# A helical minibinder against a poppy pectinesterase inhibitor domain

The starting design was a 71-residue minibinder that laid its first and third helices across a helical face of its target, a pectinesterase inhibitor domain-containing protein from Papaver. All structures and binding effects described here were computed by a predictive model, and none was measured in a laboratory.

Target sequence: MAISSNKNSLISLLVLLFTLSGSTATTDKRHIDVAKVCSLVKDKDYCSNILVAYADIYWLDVKDVGTIFINEATYRAEDAINKLMDLIPKARGALKSNLTHYNQFYMSFLQTDKRNLSELLGKQDYIGLNREVGILAKHAIHCEESFKSVPSPLTLQNSDFFNSIDMISAFSYLLIHQ

Starting binder sequence: SRAFKRFLVALLSWAFEGTPETLAELARQAPKVSREERREGIERVYRHLEALGLPEPAERFREEATRIVLP

A model of the two together, with the target as the first chain:
Amino acid sequence: MAISSNKNSLISLLVLLFTLSGSTATTDKRHIDVAKVCSLVKDKDYCSNILVAYADIYWLDVKDVGTIFINEATYRAEDAINKLMDLIPKARGALKSNLTHYNQFYMSFLQTDKRNLSELLGKQDYIGLNREVGILAKHAIHCEESFKSVPSPLTLQNSDFFNSIDMISAFSYLLIHQ
Amino acid sequence: SRAFKRFLVALLSWAFEGTPETLAELARQAPKVSREERREGIERVYRHLEALGLPEPAERFREEATRIVLP
């Protein structure tokens, strides 16, 4: 928080601290049925493979499970950026323009959106989390349609990112309706 | 490797933002990869910046990144 004036800032800070202390929410100790996440996703095999990779995931609390899923989306975005570093120098014309838009999308995710998702998870704002990942999922698919005349060289990365985001969508949906 | 991919993202993030936070992340990631991988990462980001039409920023990036991760 930027400090405006020392006197007004001190009073505002004290009110904020008392508000946070007085409204200490119960930590979400629920255990989500992680197997149900995979029943709700589009690519169930992708989801199953992620769950197998995390042997302890069935015993983790909501925050830890959500963190694993956000980290998986982060890995997929990192993979996409790495692929784009190979592709963009070789691309021309409309293909280069489309790949440059994807570069901006994935960099924005890594620089800003993943932090926003983590903050929403930490605040137990599952409605906000579901909304944000829905926007990201639409963007990942929408840009694929831009490769109409040439097969997309980024389709695998966009699909993997979408599937990782879809797991967060299913996860947050279950928490909203549980 | 996951370490190398993350190092490349850290280089690129610092190149575009240049904030203390992105510099700290770059410094945290660089020791996790080999010196040869640090050279390759700088070259890849350099070519990426050139391809985006940023040849002068690409040259400054190469000089500064070399001082940071290849001292």
């Amino acid at each position: 928080m930027a400090i405006s004036s020392n006197k007004n800032s001190l009073i505002s800070l004290l009110v904020l601290l008392f508000t946070l202390s007085g409204s200490t929410a119960t930590t979400d100790k629920r255990h989500i049925d992680v197997a149900k996440v995979c029943s709700l996703v589009k690519d169930k095999d992708y989801c199953s493979n992620i769950l197998v990779a995390y042997a302890d995931i069935y015993w983790l609390d909501v925050k830890d499970v959500g963190t694993i899923f956000i980290n998986e989306a982060t890995y997929r975005a990192e993979d996409a950026i790495n692929k784009l570093m190979d592709l963009i120098p070789k691309a021309r014309g409309a293909l280069k323009s489309n790949l440059t838009h994807y570069n901006q999308f994935y960099m924005s995710f890594l620089q800003t959106d993943k932090r926003n998702l983590s903050e929403l998870l930490g605040k137990q704002d599952y409605i906000g989390l579901n909304r944000e990942v829905g926007i990201l999922a639409k963007h990942a698919i929408h840009c694929e349609e831009s490769f109409k005349s040439v097969p997309s060289p980024l389709t695998l990365q966009n699909s993997d990112f979408f599937n990782s985001i879809d797991m967060i969508s299913a996860f947050s949906y279950l928490l909203i309706h549980q | 490797s996951r370490a190398f991919k993350r190092f490349l993202v850290a280089l690129l993030s610092w190149a575009f933002e240049g904030t203390p936070e992105t510099l700290a992340e770059l410094a945290r990631q660089a020791p996790k990869v080999s010196r040869e991988e640090r050279r390759e990462g700088i070259e890849r980001v350099y070519r990426h910046l050139e391809a985006l039409g940023l040849p002068e920023p690409a040259e400054r990036f190469r000089e500064e990144a070399t001082r940071i991760v290849l001292p």

On binder helix 1, R2, K5 and R6 formed salt bridges with an acidic patch made of target E78 and D79. Further along, binder L8, V9 and L12 covered a nonpolar surface comprising target I81, M85, M107 and L110, and binder E17 hydrogen-bonded to target Q111.

On helix 3, binder R44 paired with target D86, while binder V45 and H48 met target M85. Binder A51 and L52 extended the interface toward target I88, P89, K96 and T100.

## The acidic patch

R6E, on binder helix 1, made the modelled interaction weaker than that of the starting design. The arginine had rested against target E78 and formed a salt bridge with it, whereas the glutamate placed a negative charge beside that acid. Binder R2 also lost its hydrogen bond to the backbone of target Y75. Turning attraction into repulsion was the likely cost, and the change was dropped.

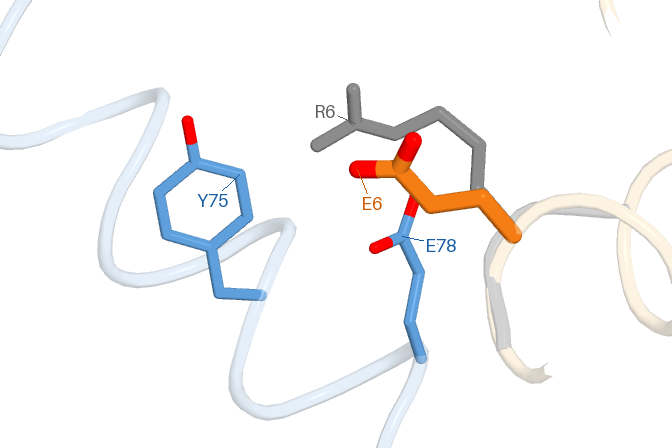
R6E is shown with target Y75 and E78, with the old side chain in gray, the new one in orange and the target residues in blue. Each close-up shows one of several predicted models, with close polar atoms joined by dashes; the text follows the consensus of the predictions, so the two can differ.

At the neighboring binder position, K5R had a negative predicted effect. Like the lysine, the arginine formed a salt bridge with target D79, lay against target N82 and kept a backbone hydrogen bond to it. The differences appeared at binder R2, which lost its bond to the target Y75 backbone but also moved clear of the like charge on target R76. These mixed shifts did not clearly explain the result, and lysine was retained.

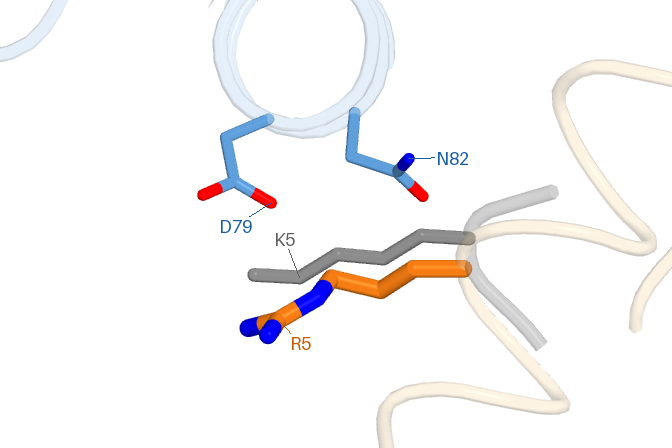
K5R is shown with target D79 and N82.

## The rim of the interface

With A51I, on binder helix 3, the modelled interaction became far weaker. Alanine had fitted against target I88 and P89, with a backbone hydrogen bond to target K96. The variant could not be placed reliably on the target, so its contacts were unknown. A branched side chain may have been too large for a site that suited a methyl group.

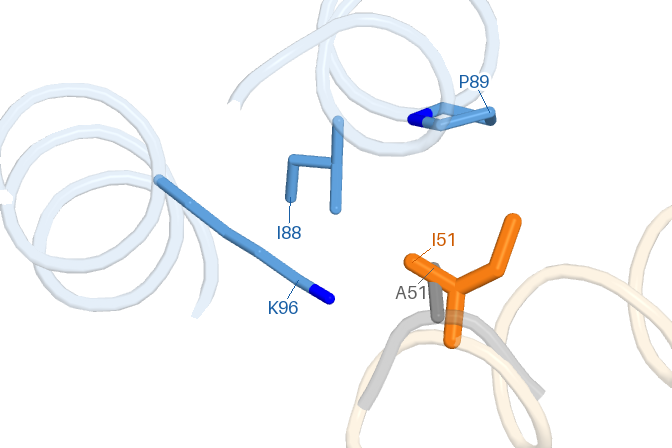
A51I is shown with target I88, P89 and K96.

The predicted effect of S13D, on binder helix 1, was strongly negative. Serine had only grazed target M107 and Q111, and with aspartate the model found no dependable arrangement of the complex. A carboxylate is costly to remove from water, and this largely nonpolar surface probably offered little in return.

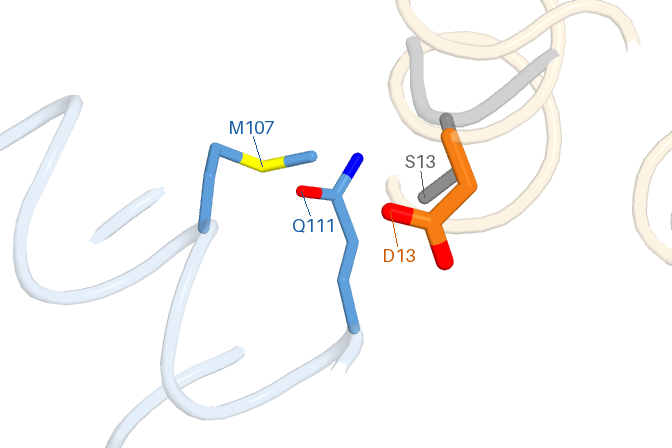
S13D is shown with target M107 and Q111, with the variant laid onto the earlier design's pose.

Another variant of the starting design, R6H, weakened the modelled interaction. Histidine lay against target Y75 and E78 and hydrogen-bonded to E78, but the arginine's salt bridge was gone. Binder K5 also lost its backbone hydrogen bond to target N82. A mostly neutral ring seemed an incomplete substitute for a positive charge next to this acid.

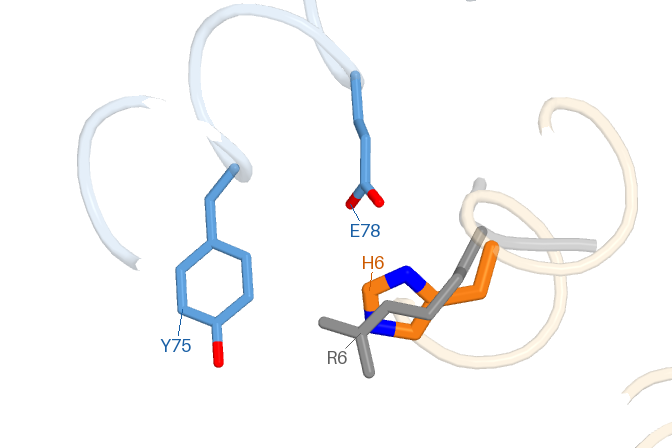
R6H is shown with target Y75 and E78.

Back on binder helix 3, A51Q had a large negative predicted effect. Glutamine kept the contact with target P89 and the backbone bond to target K96, and added a further hydrogen bond to that lysine. However, it gave up the contact with target I88. Elsewhere, binder E17 lost its hydrogen bond to target Q111, while binder R6 came to rest on target Y75. The close fit of alanine apparently mattered more than an extra polar bond.

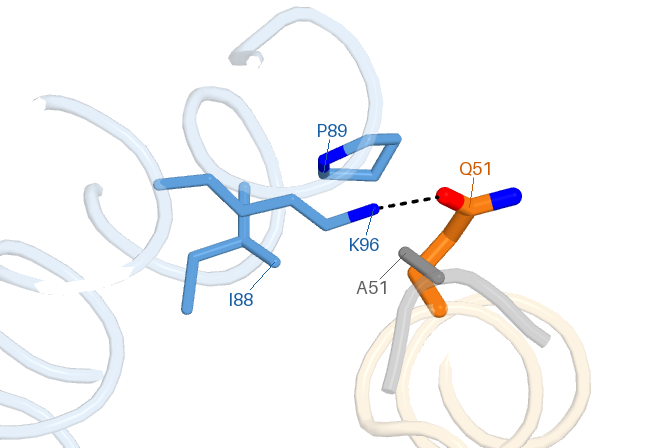
A51Q is shown with target I88, P89 and K96.

## The nonpolar center and its charged flanks

L12D, on binder helix 1, left the modelled interaction much weaker. Leucine had sat against target M85 and M107 in the middle of the interface, and the aspartate variant yielded no trustworthy binding geometry. Methionines offer a pliable, oily surface that suits leucine. The change probably both removed that packing and brought an unpaired charge into it.

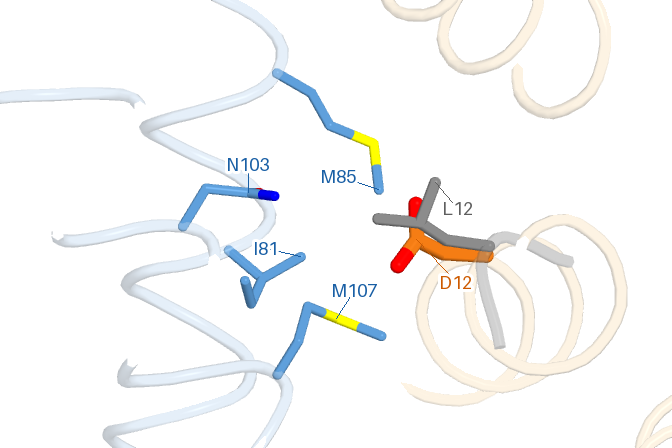
L12D is shown with target I81, M85, N103 and M107, with the variant superimposed on the earlier design's pose.

For R44E, a charge reversal on binder helix 3, the predicted effect was sharply negative. Arginine had formed a salt bridge with target D86, and with glutamate the binder's position became uncertain. Repulsion between the acids was a plausible cause, although there were no reliable new contacts to confirm it.

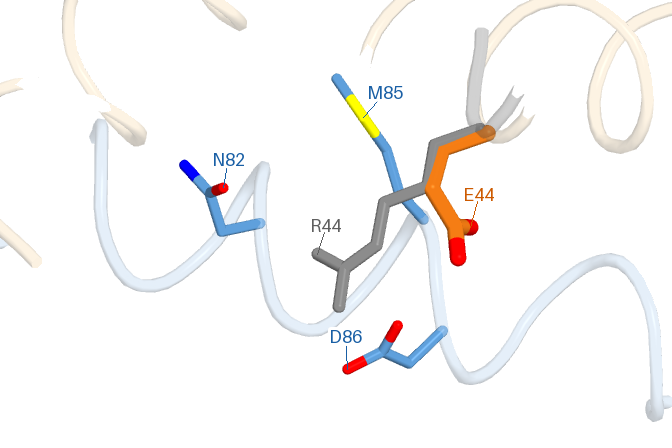
R44E is shown with target N82, M85 and D86, with the variant laid onto the earlier design's pose.

One residue further along, V45Y greatly weakened the modelled interaction. Valine had pressed against target M85, a side chain also surrounded by binder L8, L12 and H48. The model could not settle on a complex for the tyrosine variant, perhaps because so crowded a site had no room for an aromatic ring.

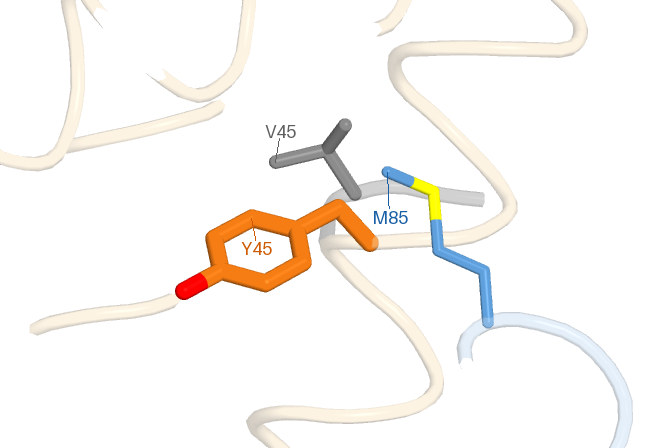
V45Y is shown with target M85, with the variant superimposed on the earlier design's pose.

On binder helix 1, R6W had a strongly negative predicted effect. In place of the arginine that paired with target E78 stood a bulky, uncharged ring, and no convincing bound structure emerged. Glutamate and histidine had also removed the salt bridge at less cost, which suggested that tryptophan's size added a penalty. The starting design remained the best design so far.

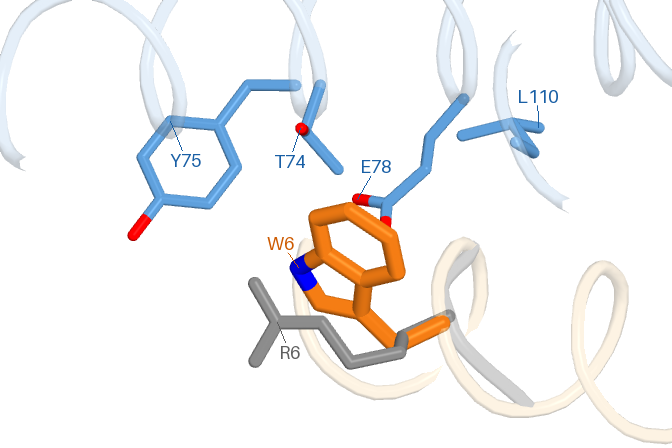
R6W is shown with target T74, Y75, E78 and L110, with the variant laid onto the earlier design's pose.

R44K, on binder helix 3, made the modelled interaction stronger. Lysine formed a salt bridge with target D86 just as arginine had, so the contacts did not explain the gain. Read alongside R44E, the result suggested that this position needed a positive charge. The variant became the best design so far, and K44 was carried forward.

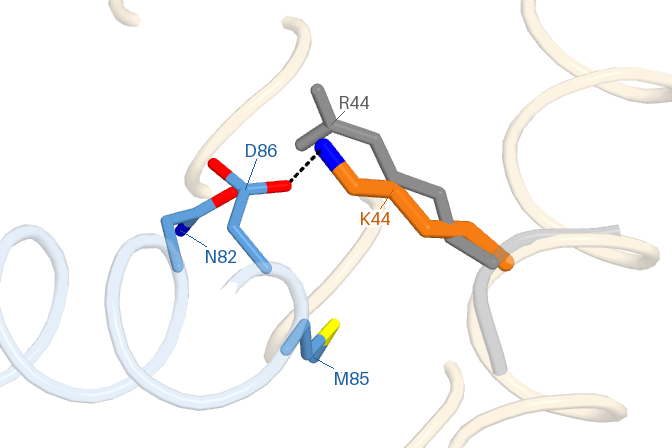
R44K is shown with target N82, M85 and D86.

## The borders of the nonpolar surface

Added to the K44 design, S13I had a large positive predicted effect. Where serine on binder helix 1 had scarcely reached target M107 and Q111, isoleucine settled against target L110 and Q111. It probably extended the nonpolar stripe of binder V9 and L12 by covering the target leucine, a reading consistent with the poor showing of aspartate here. The best design so far now carried both I13 and K44.

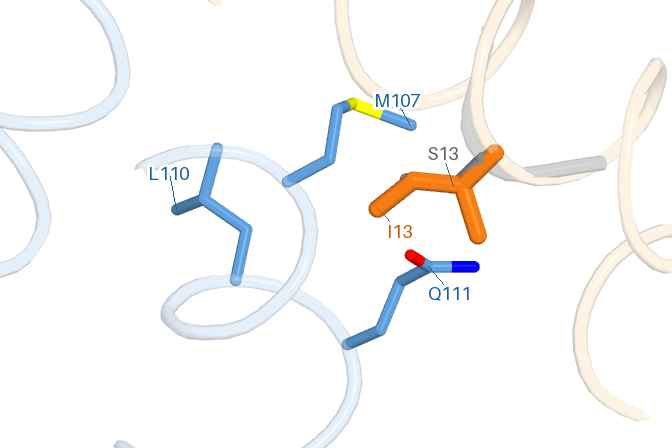
S13I is shown with target M107, L110 and Q111.

At the same position, I13Q weakened the modelled interaction relative to that design. Glutamine made a hydrogen bond to the backbone of target L110 but lost the isoleucine's packing against L110 and Q111. Nonpolar contact appeared to be worth more at this site than a polar bond, and isoleucine stayed.

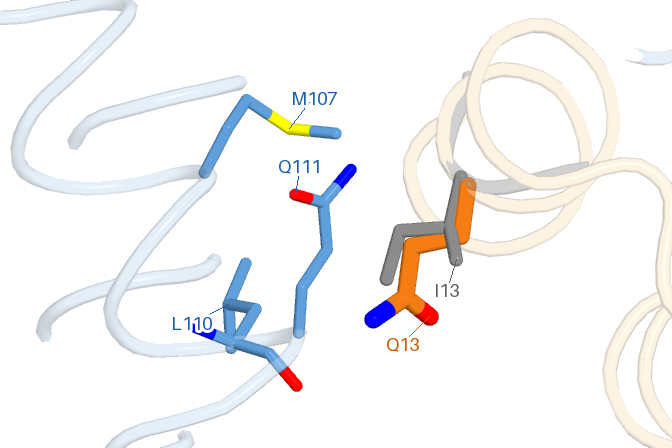
I13Q is shown with target M107, L110 and Q111, with the old binder laid onto the new pose.

When A51Y was made on helix 3 of the best design so far, the modelled interaction became far weaker. Tyrosine preserved the contact with target P89 and the backbone bond to target K96 but, like glutamine, no longer touched target I88. Aliphatic, polar and aromatic replacements had all fared badly, pointing to size as the likely shared problem. Alanine was kept.

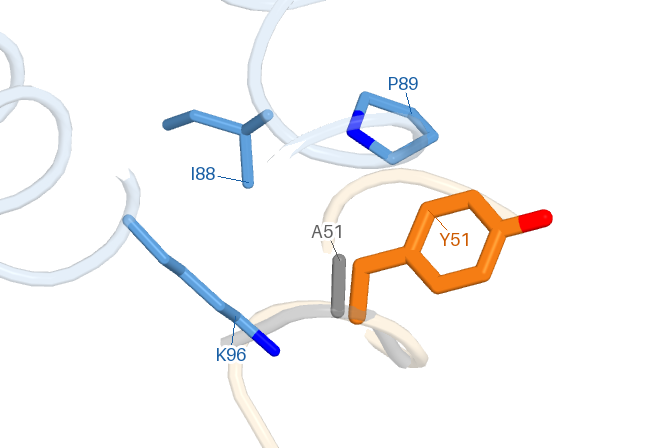
A51Y is shown with target I88, P89 and K96.

The predicted effect of L8N, on binder helix 1, was positive. Leucine had simply leaned on target M85, while asparagine maintained that contact and added a hydrogen bond to target N82. Nearby, binder K5 gained packing against target D79, and binder R6 against target Y75 and E78. A small, neutral amide seemed to suit this boundary between polar and nonpolar surfaces, and the change was kept.

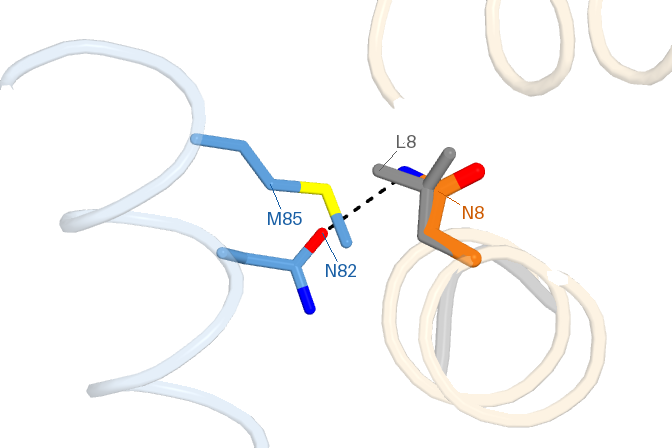
L8N is shown with target N82 and M85.

## The whole interface

The best design overall combined L8N, S13I and R44K. Its modelled interaction was far stronger than that of the starting design, and its interface was predicted with confidence.

Final binder sequence: SRAFKRFNVALLIWAFEGTPETLAELARQAPKVSREERREGIEKVYRHLEALGLPEPAERFREEATRIVLP

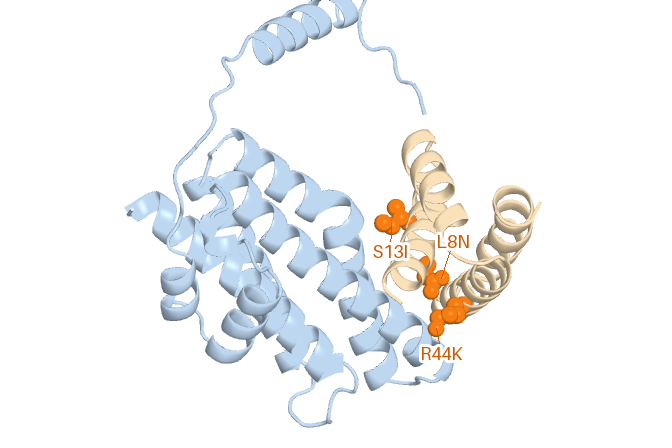
The final complex is shown with the target in pale blue, the binder in pale orange and the side chains changed by L8N, S13I and R44K as orange spheres.

The predictions favored a nonpolar center flanked by positive charges. In the center, binder V9, L12, I13, F16 and V45 covered target I81, M85, M107 and L110, while binder H48, A51 and L52 gathered around target I88. On the flanks, binder R2, K5 and R6 met target E78 and D79, and binder K44 met target D86. The basic residues were not interchangeable, since lysine was preferred to arginine at binder positions 5 and 44.

Hydrogen bonds appeared most useful where they accompanied packing, as with binder N8 to target N82, binder E17 to target Q111 and binder H48 to target N103. The predictions argued against acids at binder positions 6, 12, 13 and 44, histidine or tryptophan at 6, and tyrosine at 45. They also favored keeping position 13 nonpolar and position 51 as small as alanine, even when a replacement offered a new hydrogen bond.